# A minibinder at the surface of the transcriptional regulator WhiB

A tryptophan on one of the helices of the transcriptional regulator WhiB meets both the first and the fourth helix of a 90-residue minibinder. Around it lie further aromatic side chains, a glycine-containing loop and several charged residues. All structures and binding effects described here are computational estimates, which only experiment could confirm.

Target sequence: MDNWRDHAACRHEDPDLFFPIGTTGPAHVQTQHAKAVCGRCSVREECLDWALDTGQGIGIWGGTTEPERRALHRRARSRPRSG

Starting binder: SEEEELKRLIREAVRDIINAFRSLPEREDPLIRRALRLLEEFEEGGFDLERVAEIRDALIEVDAKLEGSNGWPIRMVIRFFRRLADKLLQ

Here is the predicted structure of the unmutated complex.
Amino acid sequence: MDNWRDHAACRHEDPDLFFPIGTTGPAHVQTQHAKAVCGRCSVREECLDWALDTGQGIGIWGGTTEPERRALHRRARSRPRSG
Amino acid sequence: SEEEELKRLIREAVRDIINAFRSLPEREDPLIRRALRLLEEFEEGGFDLERVAEIRDALIEVDAKLEGSNGWPIRMVIRFFRRLADKLLQ
């Protein structure tokens, strides 16, 4: 693809929703809200792949936080090959 | 401190924007190339508030350019940077 960005569910949301600052209760609630938006996004996987490919170090992308993306990078390097 | 946290986040956002711009089909556009150069120079130099202001202004122009081409995920990081810069420069 192609221009998956045209279909992103978050494009009509406040961008700040996806960039929580801090780890306290309000930031946690904000993170869960952002993940819910991503959970209904038809291009969630494309967004996550893009964030992993470009190494985005902040923000919520494809329903994932920074630590979750770091863990995903580890699994991708260790993923068994089949075929 | 709060100021140190803002500076750290700005450095992270700069790196993220550089990588995002390099992923764009429009990465050869003169506005995007100019913004990229400013961002890369920021990473190579010491933290400079005047440079942050220059980057913010350049990114406003890029954001307007991307509106017609639907650069949505990248525009989110740009807008986050602008909020951080506005806070720091006040």

Helix 1 of the binder runs past this tryptophan, target W50, and along the target's T54 to I58 segment. Helix 4 covers a patch that includes target P15, F18, F19 and W61, while the loop leading into it lies near the target's N-terminus. Each variant is made from, and compared with, the best design so far, called the reference.

## The polar margins and the aromatic patch

The first variant combines D16Q and R83K. Binder D16 hydrogen bonds with target Q56 and the backbone of G57 and I58, while binder R83 forms a salt bridge with the target's own D16. The pair is predicted to weaken affinity and is set aside. Glutamine keeps the hydrogen bonds and lysine keeps the bridge, so the contacts do not explain the loss. A charged aspartate may simply be a better partner for backbone amides.

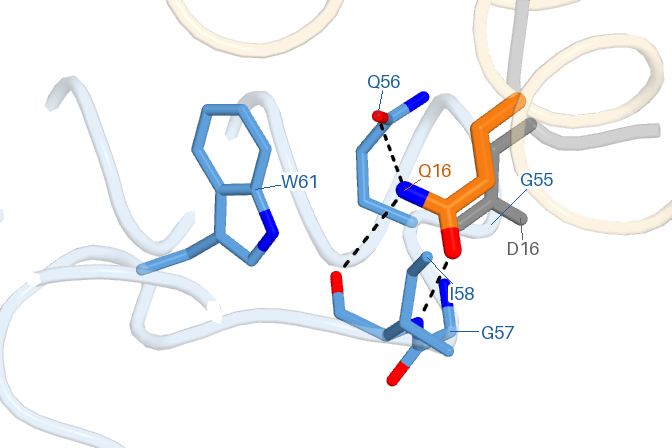
Binder D16Q beside target Q56, G57 and I58, with the old side chain in gray, the new one in orange and target residues in blue. These views use one predicted model apiece and draw its polar contacts as dashes; a bond that most other predictions lack is treated as absent in the text.

L24A shortens a binder loop residue that grazes target R5, and P73E replaces a helix 4 proline resting against target W4, R5, W50 and W61. When both are introduced, the modelled complex is about as tight as before, and the reference stands. The glutamate gains a salt bridge to R5 but loses W4, changes that may offset each other.

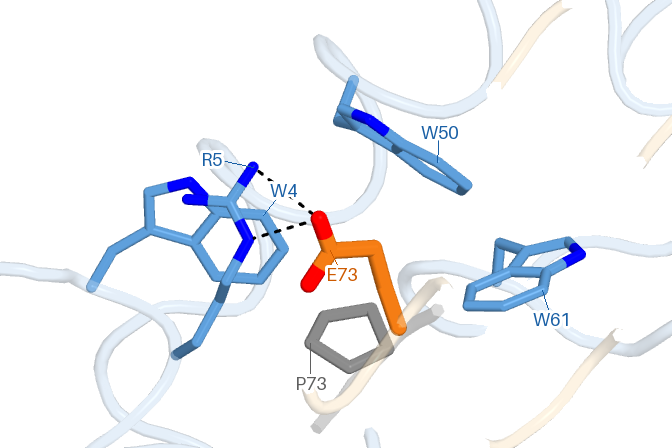
Binder P73E among target W4, R5, W50 and W61.

The next variant carries N19S and F80V. Binder N19 hydrogen bonds to the backbone of target T54, and F80 lies against target F19, I21 and I58. Judged against the reference, the pair confers essentially no change in predicted binding and is not retained. Serine preserves the hydrogen bond and valine gives up only I21, which suggests that smaller residues can supply the main contacts at both positions.

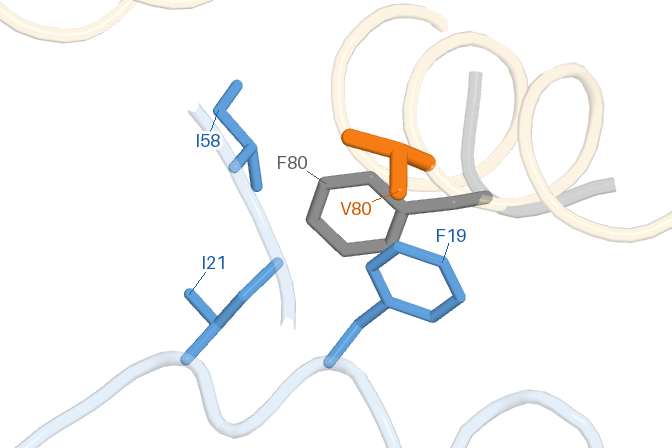
Binder F80V with target F19, I21 and I58.

W72N removes a binder indole that covers target C10, R11 and P15, and R83K again alters the partner of target D16. Carrying both, the binder is about unchanged in computed binding, so the reference is kept. Asparagine only brushes target R5, lysine maintains the bridge, and binder M76 reaches target C10, perhaps in compensation. The tolerance of lysine here points toward D16Q as the liability in the first variant.

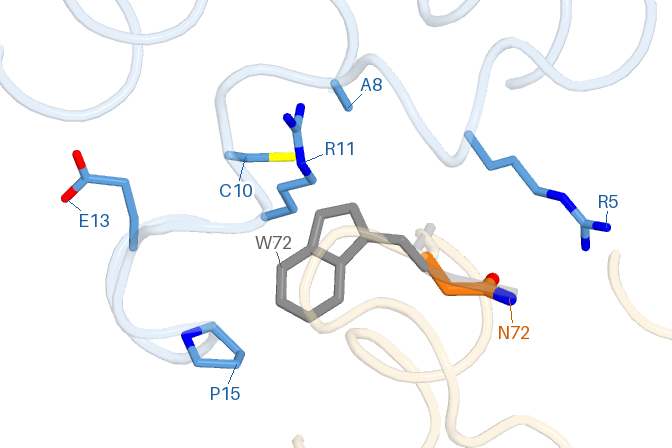
Binder W72N near target R5, C10, R11 and P15.

W72L and F80M together replace the indole over target C10, R11 and P15 and the phenyl ring against target F19, I21 and I58. They lower predicted affinity and are discarded. Leucine touches only R11, and methionine loses I21. Similar losses are tolerated in the preceding variants, so the cost may come from removing both rings at once, or from the shapes of these particular replacements.

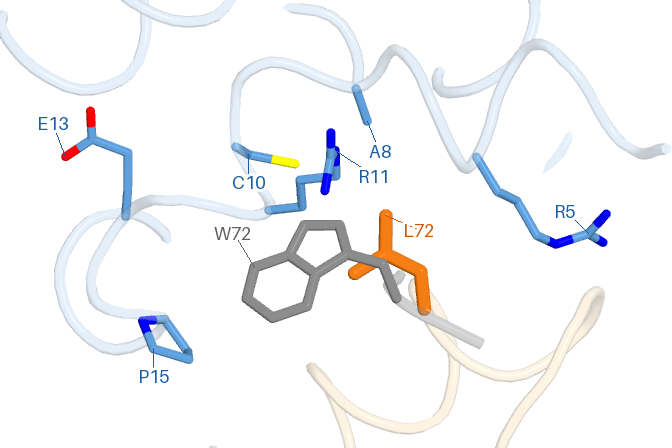
Binder W72L with target C10, R11 and P15.

## The core around target W50 and W61

I74V trims a binder side chain in contact with target W50, while V77I enlarges one in contact with target W61. With these mutations the modelled complex is hardly different in strength, and neither is adopted. Valine nearly loses W50, and isoleucine still meets only W61. Like the valine it replaces, isoleucine branches close to the backbone, which may keep its added bulk from reaching new surface.

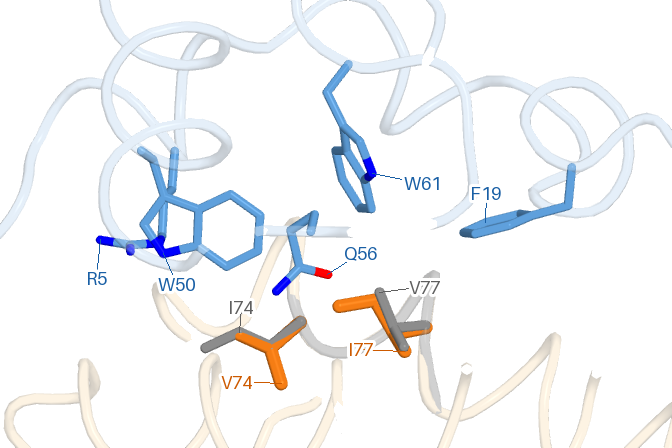
Binder V77I and I74V near target F19, W50 and W61.

A20G deletes the helix 1 methyl group that sits on target W50. Relative to the reference, predicted binding is much the same, and alanine stays. Glycine only skims W50, and binder S23 loses its hydrogen bond to that residue, while binder W72 gains contacts with target R5. Either the lost interactions are worth little or the new ones balance them.

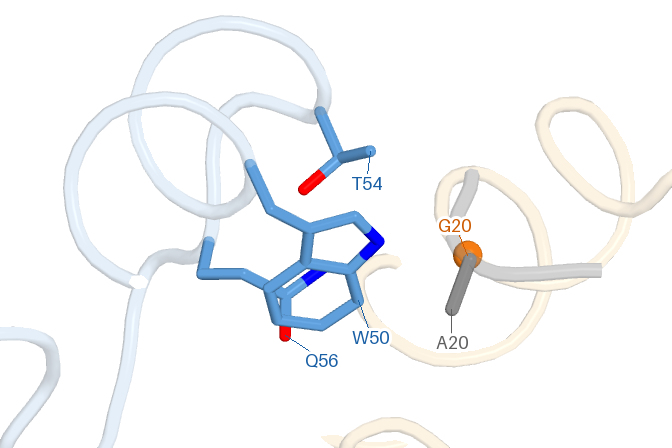
Binder A20G facing target W50, T54 and Q56.

V77L changes the binder valine against target W61, and K87M changes a helix 4 lysine with no lasting target contact. With this pair the binder is improved in predicted binding, and the variant becomes the reference. Leucine reaches target F19 and I58 as well as W61, and binder M76 picks up target C10, whereas M87 stays clear of the target. Branching farther from the backbone probably lets leucine fill this hydrophobic recess, although the two mutations are not tested separately.

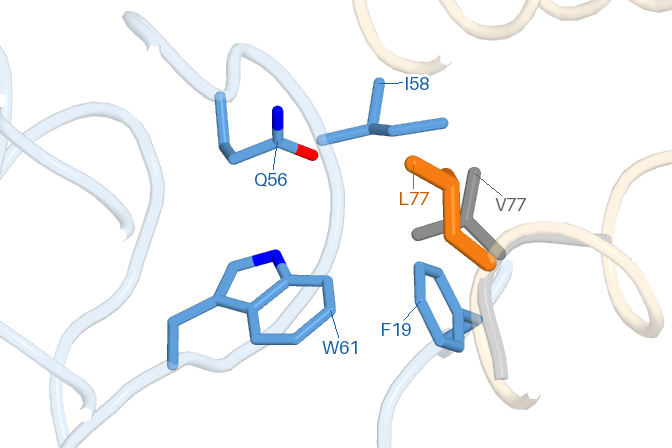
Binder V77L among target F19, Q56, I58 and W61.

## The flanks and the face of helix 4

G71Y places a large ring at a binder loop position that has no persistent contact with WhiB. The mutation weakens computed affinity and is dropped. Tyrosine finds no partner either. Binder P73 gains contact with target W50, but S23 loses its hydrogen bond there, and binder W72 loses target P15 and a hydrogen bond to the C10 backbone. Glycine may allow a loop conformation that seats helix 4 more favorably.

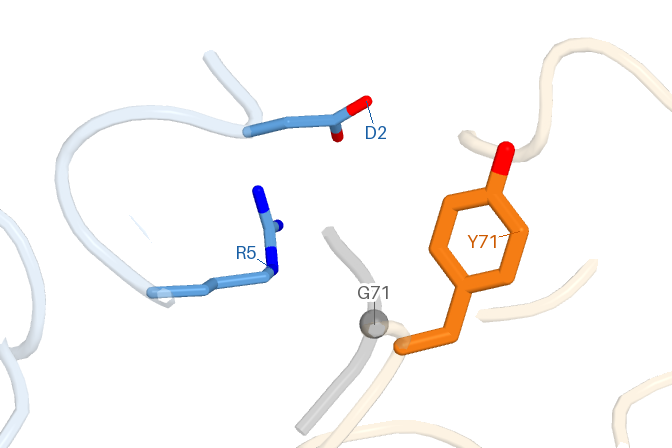
Binder G71Y near target D2 and R5.

S23F replaces the helix 1 serine that hydrogen bonds to target W50. Once it is introduced, the predicted complex is weaker, so serine remains. The ring lies against target D53 and T54 instead. Since the same hydrogen bond disappears without penalty in A20G, the likelier problem is a bulky nonpolar group at a polar edge.

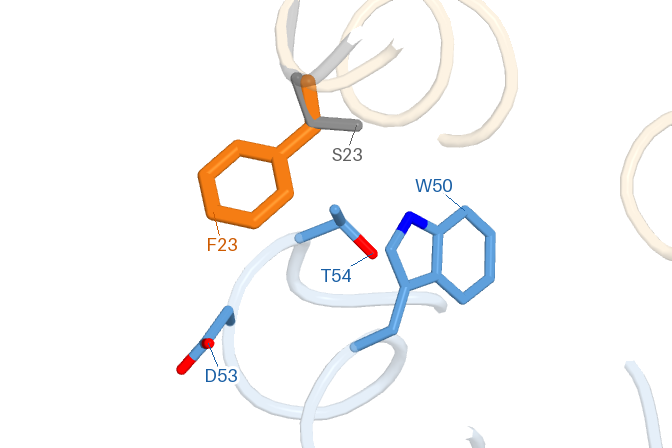
Binder S23F beside target W50, D53 and T54.

L77G and R83E alter the binder leucine that contacts target F19, I58 and W61 and the arginine paired with target D16. Judged against the reference, they confer greatly diminished predicted binding and are rejected. Glycine scarcely reaches F19, and glutamate puts a negative charge beside the target aspartate. An emptied recess, a less stable helix and charge repulsion could all contribute, in shares this variant cannot separate.

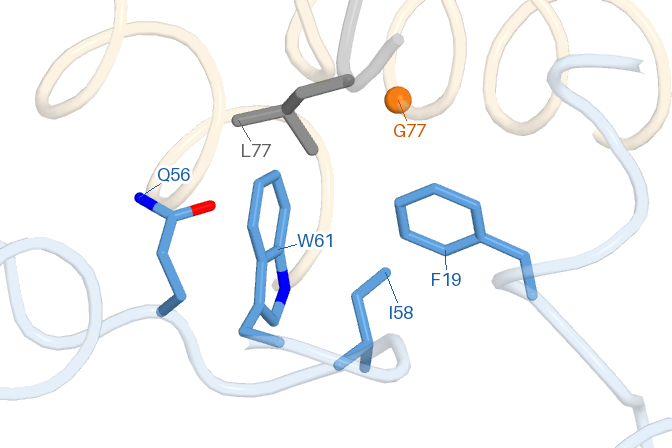
Binder L77G with target F19, Q56, I58 and W61.

## The target's N-terminus and its Q56 loop

S69Y replaces a binder loop serine that touches and hydrogen bonds to target D6. Carrying the tyrosine, the binder is essentially unchanged in modelled binding, and the reference holds. The new side chain makes no sustained contact, suggesting that the serine's bond adds little, as is common where water competes for polar groups.

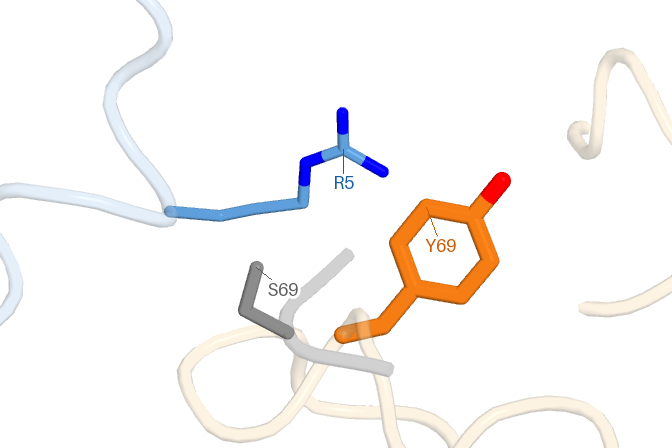
Binder S69Y near target R5, with the old binder laid onto the new pose.

E12M changes a helix 1 glutamate that leans on target I58, and S69T changes the serine bonded to target D6. The combination leaves expected affinity about as it is and is not carried forward. Methionine keeps the I58 contact, while threonine only grazes D6. The contact at binder position 12 probably depends on the aliphatic stem that both side chains share.

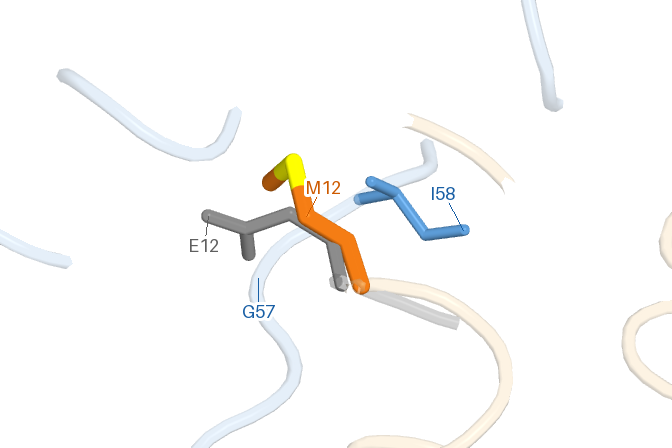
Binder E12M beside target G57 and I58.

D16Y replaces the binder aspartate bonded to the target's Q56 to I58 loop, and P73G removes the proline that, in the current reference, contacts target W4 and R5. When both are introduced, the complex is predicted to be far weaker, and the variant is abandoned. The binder can no longer be placed reliably, so its contacts cannot be read. Tyrosine may be too large for the loop, and glycine may loosen helix 4, but neither effect is isolated.

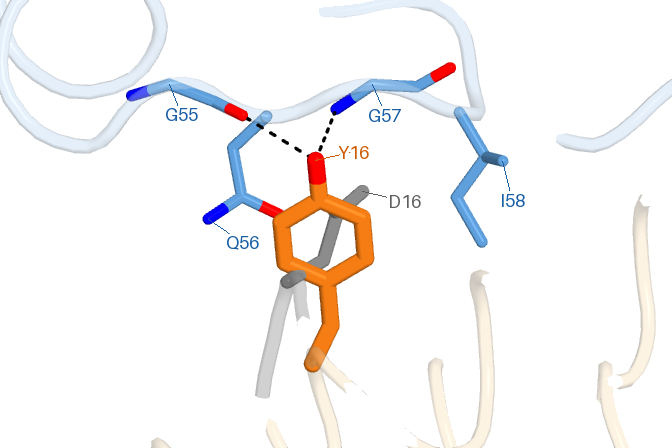
Binder D16Y with target G55, Q56, G57 and I58.

S69K puts a positive charge in place of the binder serine that meets target D6. Compared with the reference, it brings no appreciable change in computed binding and is not kept. Despite the complementary charge, lysine forms no stable interaction with the target. Together with tyrosine and threonine, it suggests a permissive position.

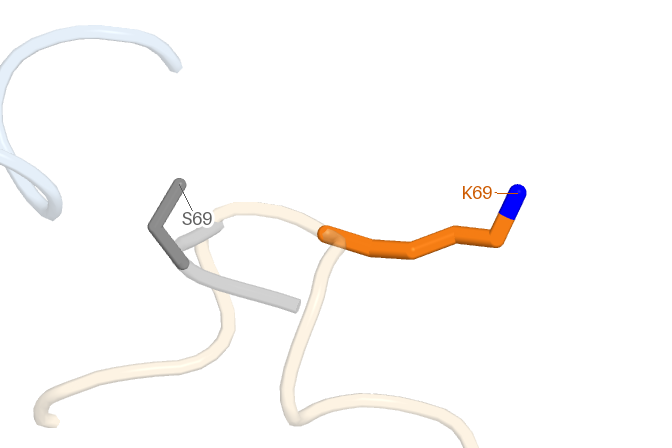
Binder S69K, with the old binder laid onto the new pose and no target residue close enough to draw.

N70Q lengthens a binder loop residue that makes backbone hydrogen bonds with target R5 and D6. With this mutation the binder is about level with the reference in predicted binding, and asparagine stays. Glutamine gives up those bonds and rests against target N3, so this edge appears to accept alternative contacts of similar value.

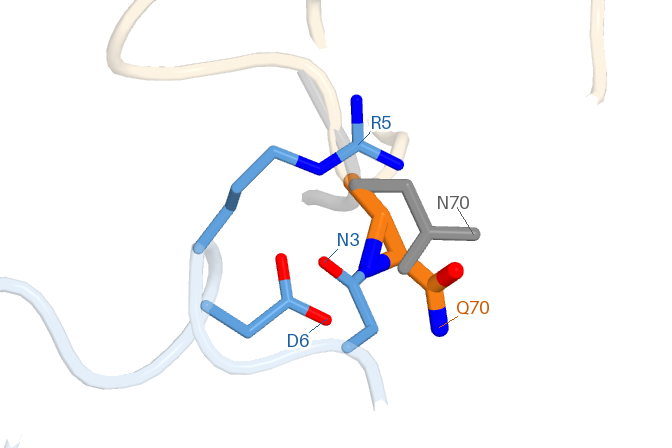
Binder N70Q near target N3, R5 and D6.

P73Q exchanges the binder proline against target W4 and R5 for a longer, neutral side chain. It improves predicted affinity, and the variant becomes the reference. Glutamine keeps both contacts and extends to target W61. Meanwhile binder L77 loses W61, M76 loses target F19, and N70 loses its backbone bond to target R5. Reaching W61 is unlikely to be the whole explanation, because glutamate also does so without a gain. A neutral amide may suit these aromatic surroundings better than a carboxylate, though P73E is tested alongside L24A and in an earlier background.

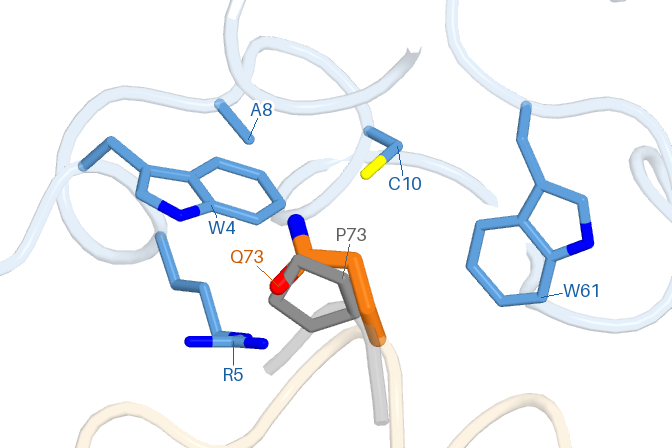
Binder P73Q among target W4, R5 and W61.

## The interface as a whole

The best design carries P73Q, V77L and K87M. It is predicted to bind far better than the starting binder, and its interface is modelled with confidence.

Final binder: SEEEELKRLIREAVRDIINAFRSLPEREDPLIRRALRLLEEFEEGGFDLERVAEIRDALIEVDAKLEGSNGWQIRMLIRFFRRLADMLLQ

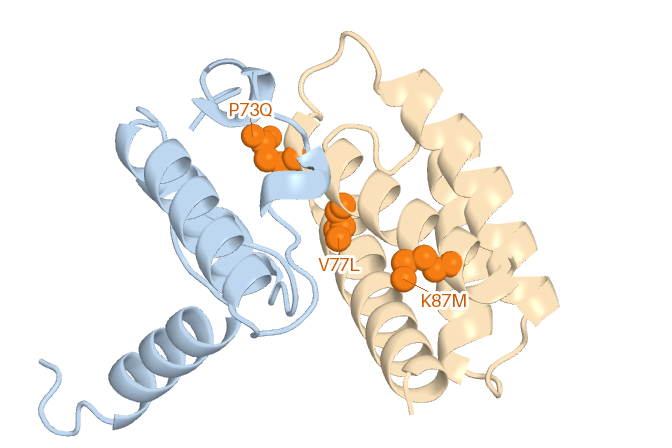
The whole final complex, with the target in pale blue, the binder in pale orange and side chains that differ from the start as orange spheres.

The predictions favor a binder whose helix 4 fills the hydrophobic patch of WhiB. Leucine at binder position 77 meets target F19 and I58, and neutral glutamine at 73 lies against target W4, R5 and W61. Binder W72, M76 and F80 extend this surface. Either aromatic ring can be replaced in some variants, but keeping both is the safer choice. Position 83 is best left positive, as arginine or perhaps lysine, opposite target D16.

On helix 1, the predictions favor compact polar residues: aspartate at 16 for the backbone of target G57 and I58, asparagine or serine at 19 for the backbone of target T54, and serine at 23 beside target W50. Binder positions 12, 20, 69 and 70 tolerate the mutations tried, whereas glycine is preferred to tyrosine at 71. Large rings at 23 and 71 each lower predicted binding on their own. The largest predicted losses come from pairs of mutations, and they argue against glycine at 73 or 77, a bulky aromatic at 16 and a negative charge at 83.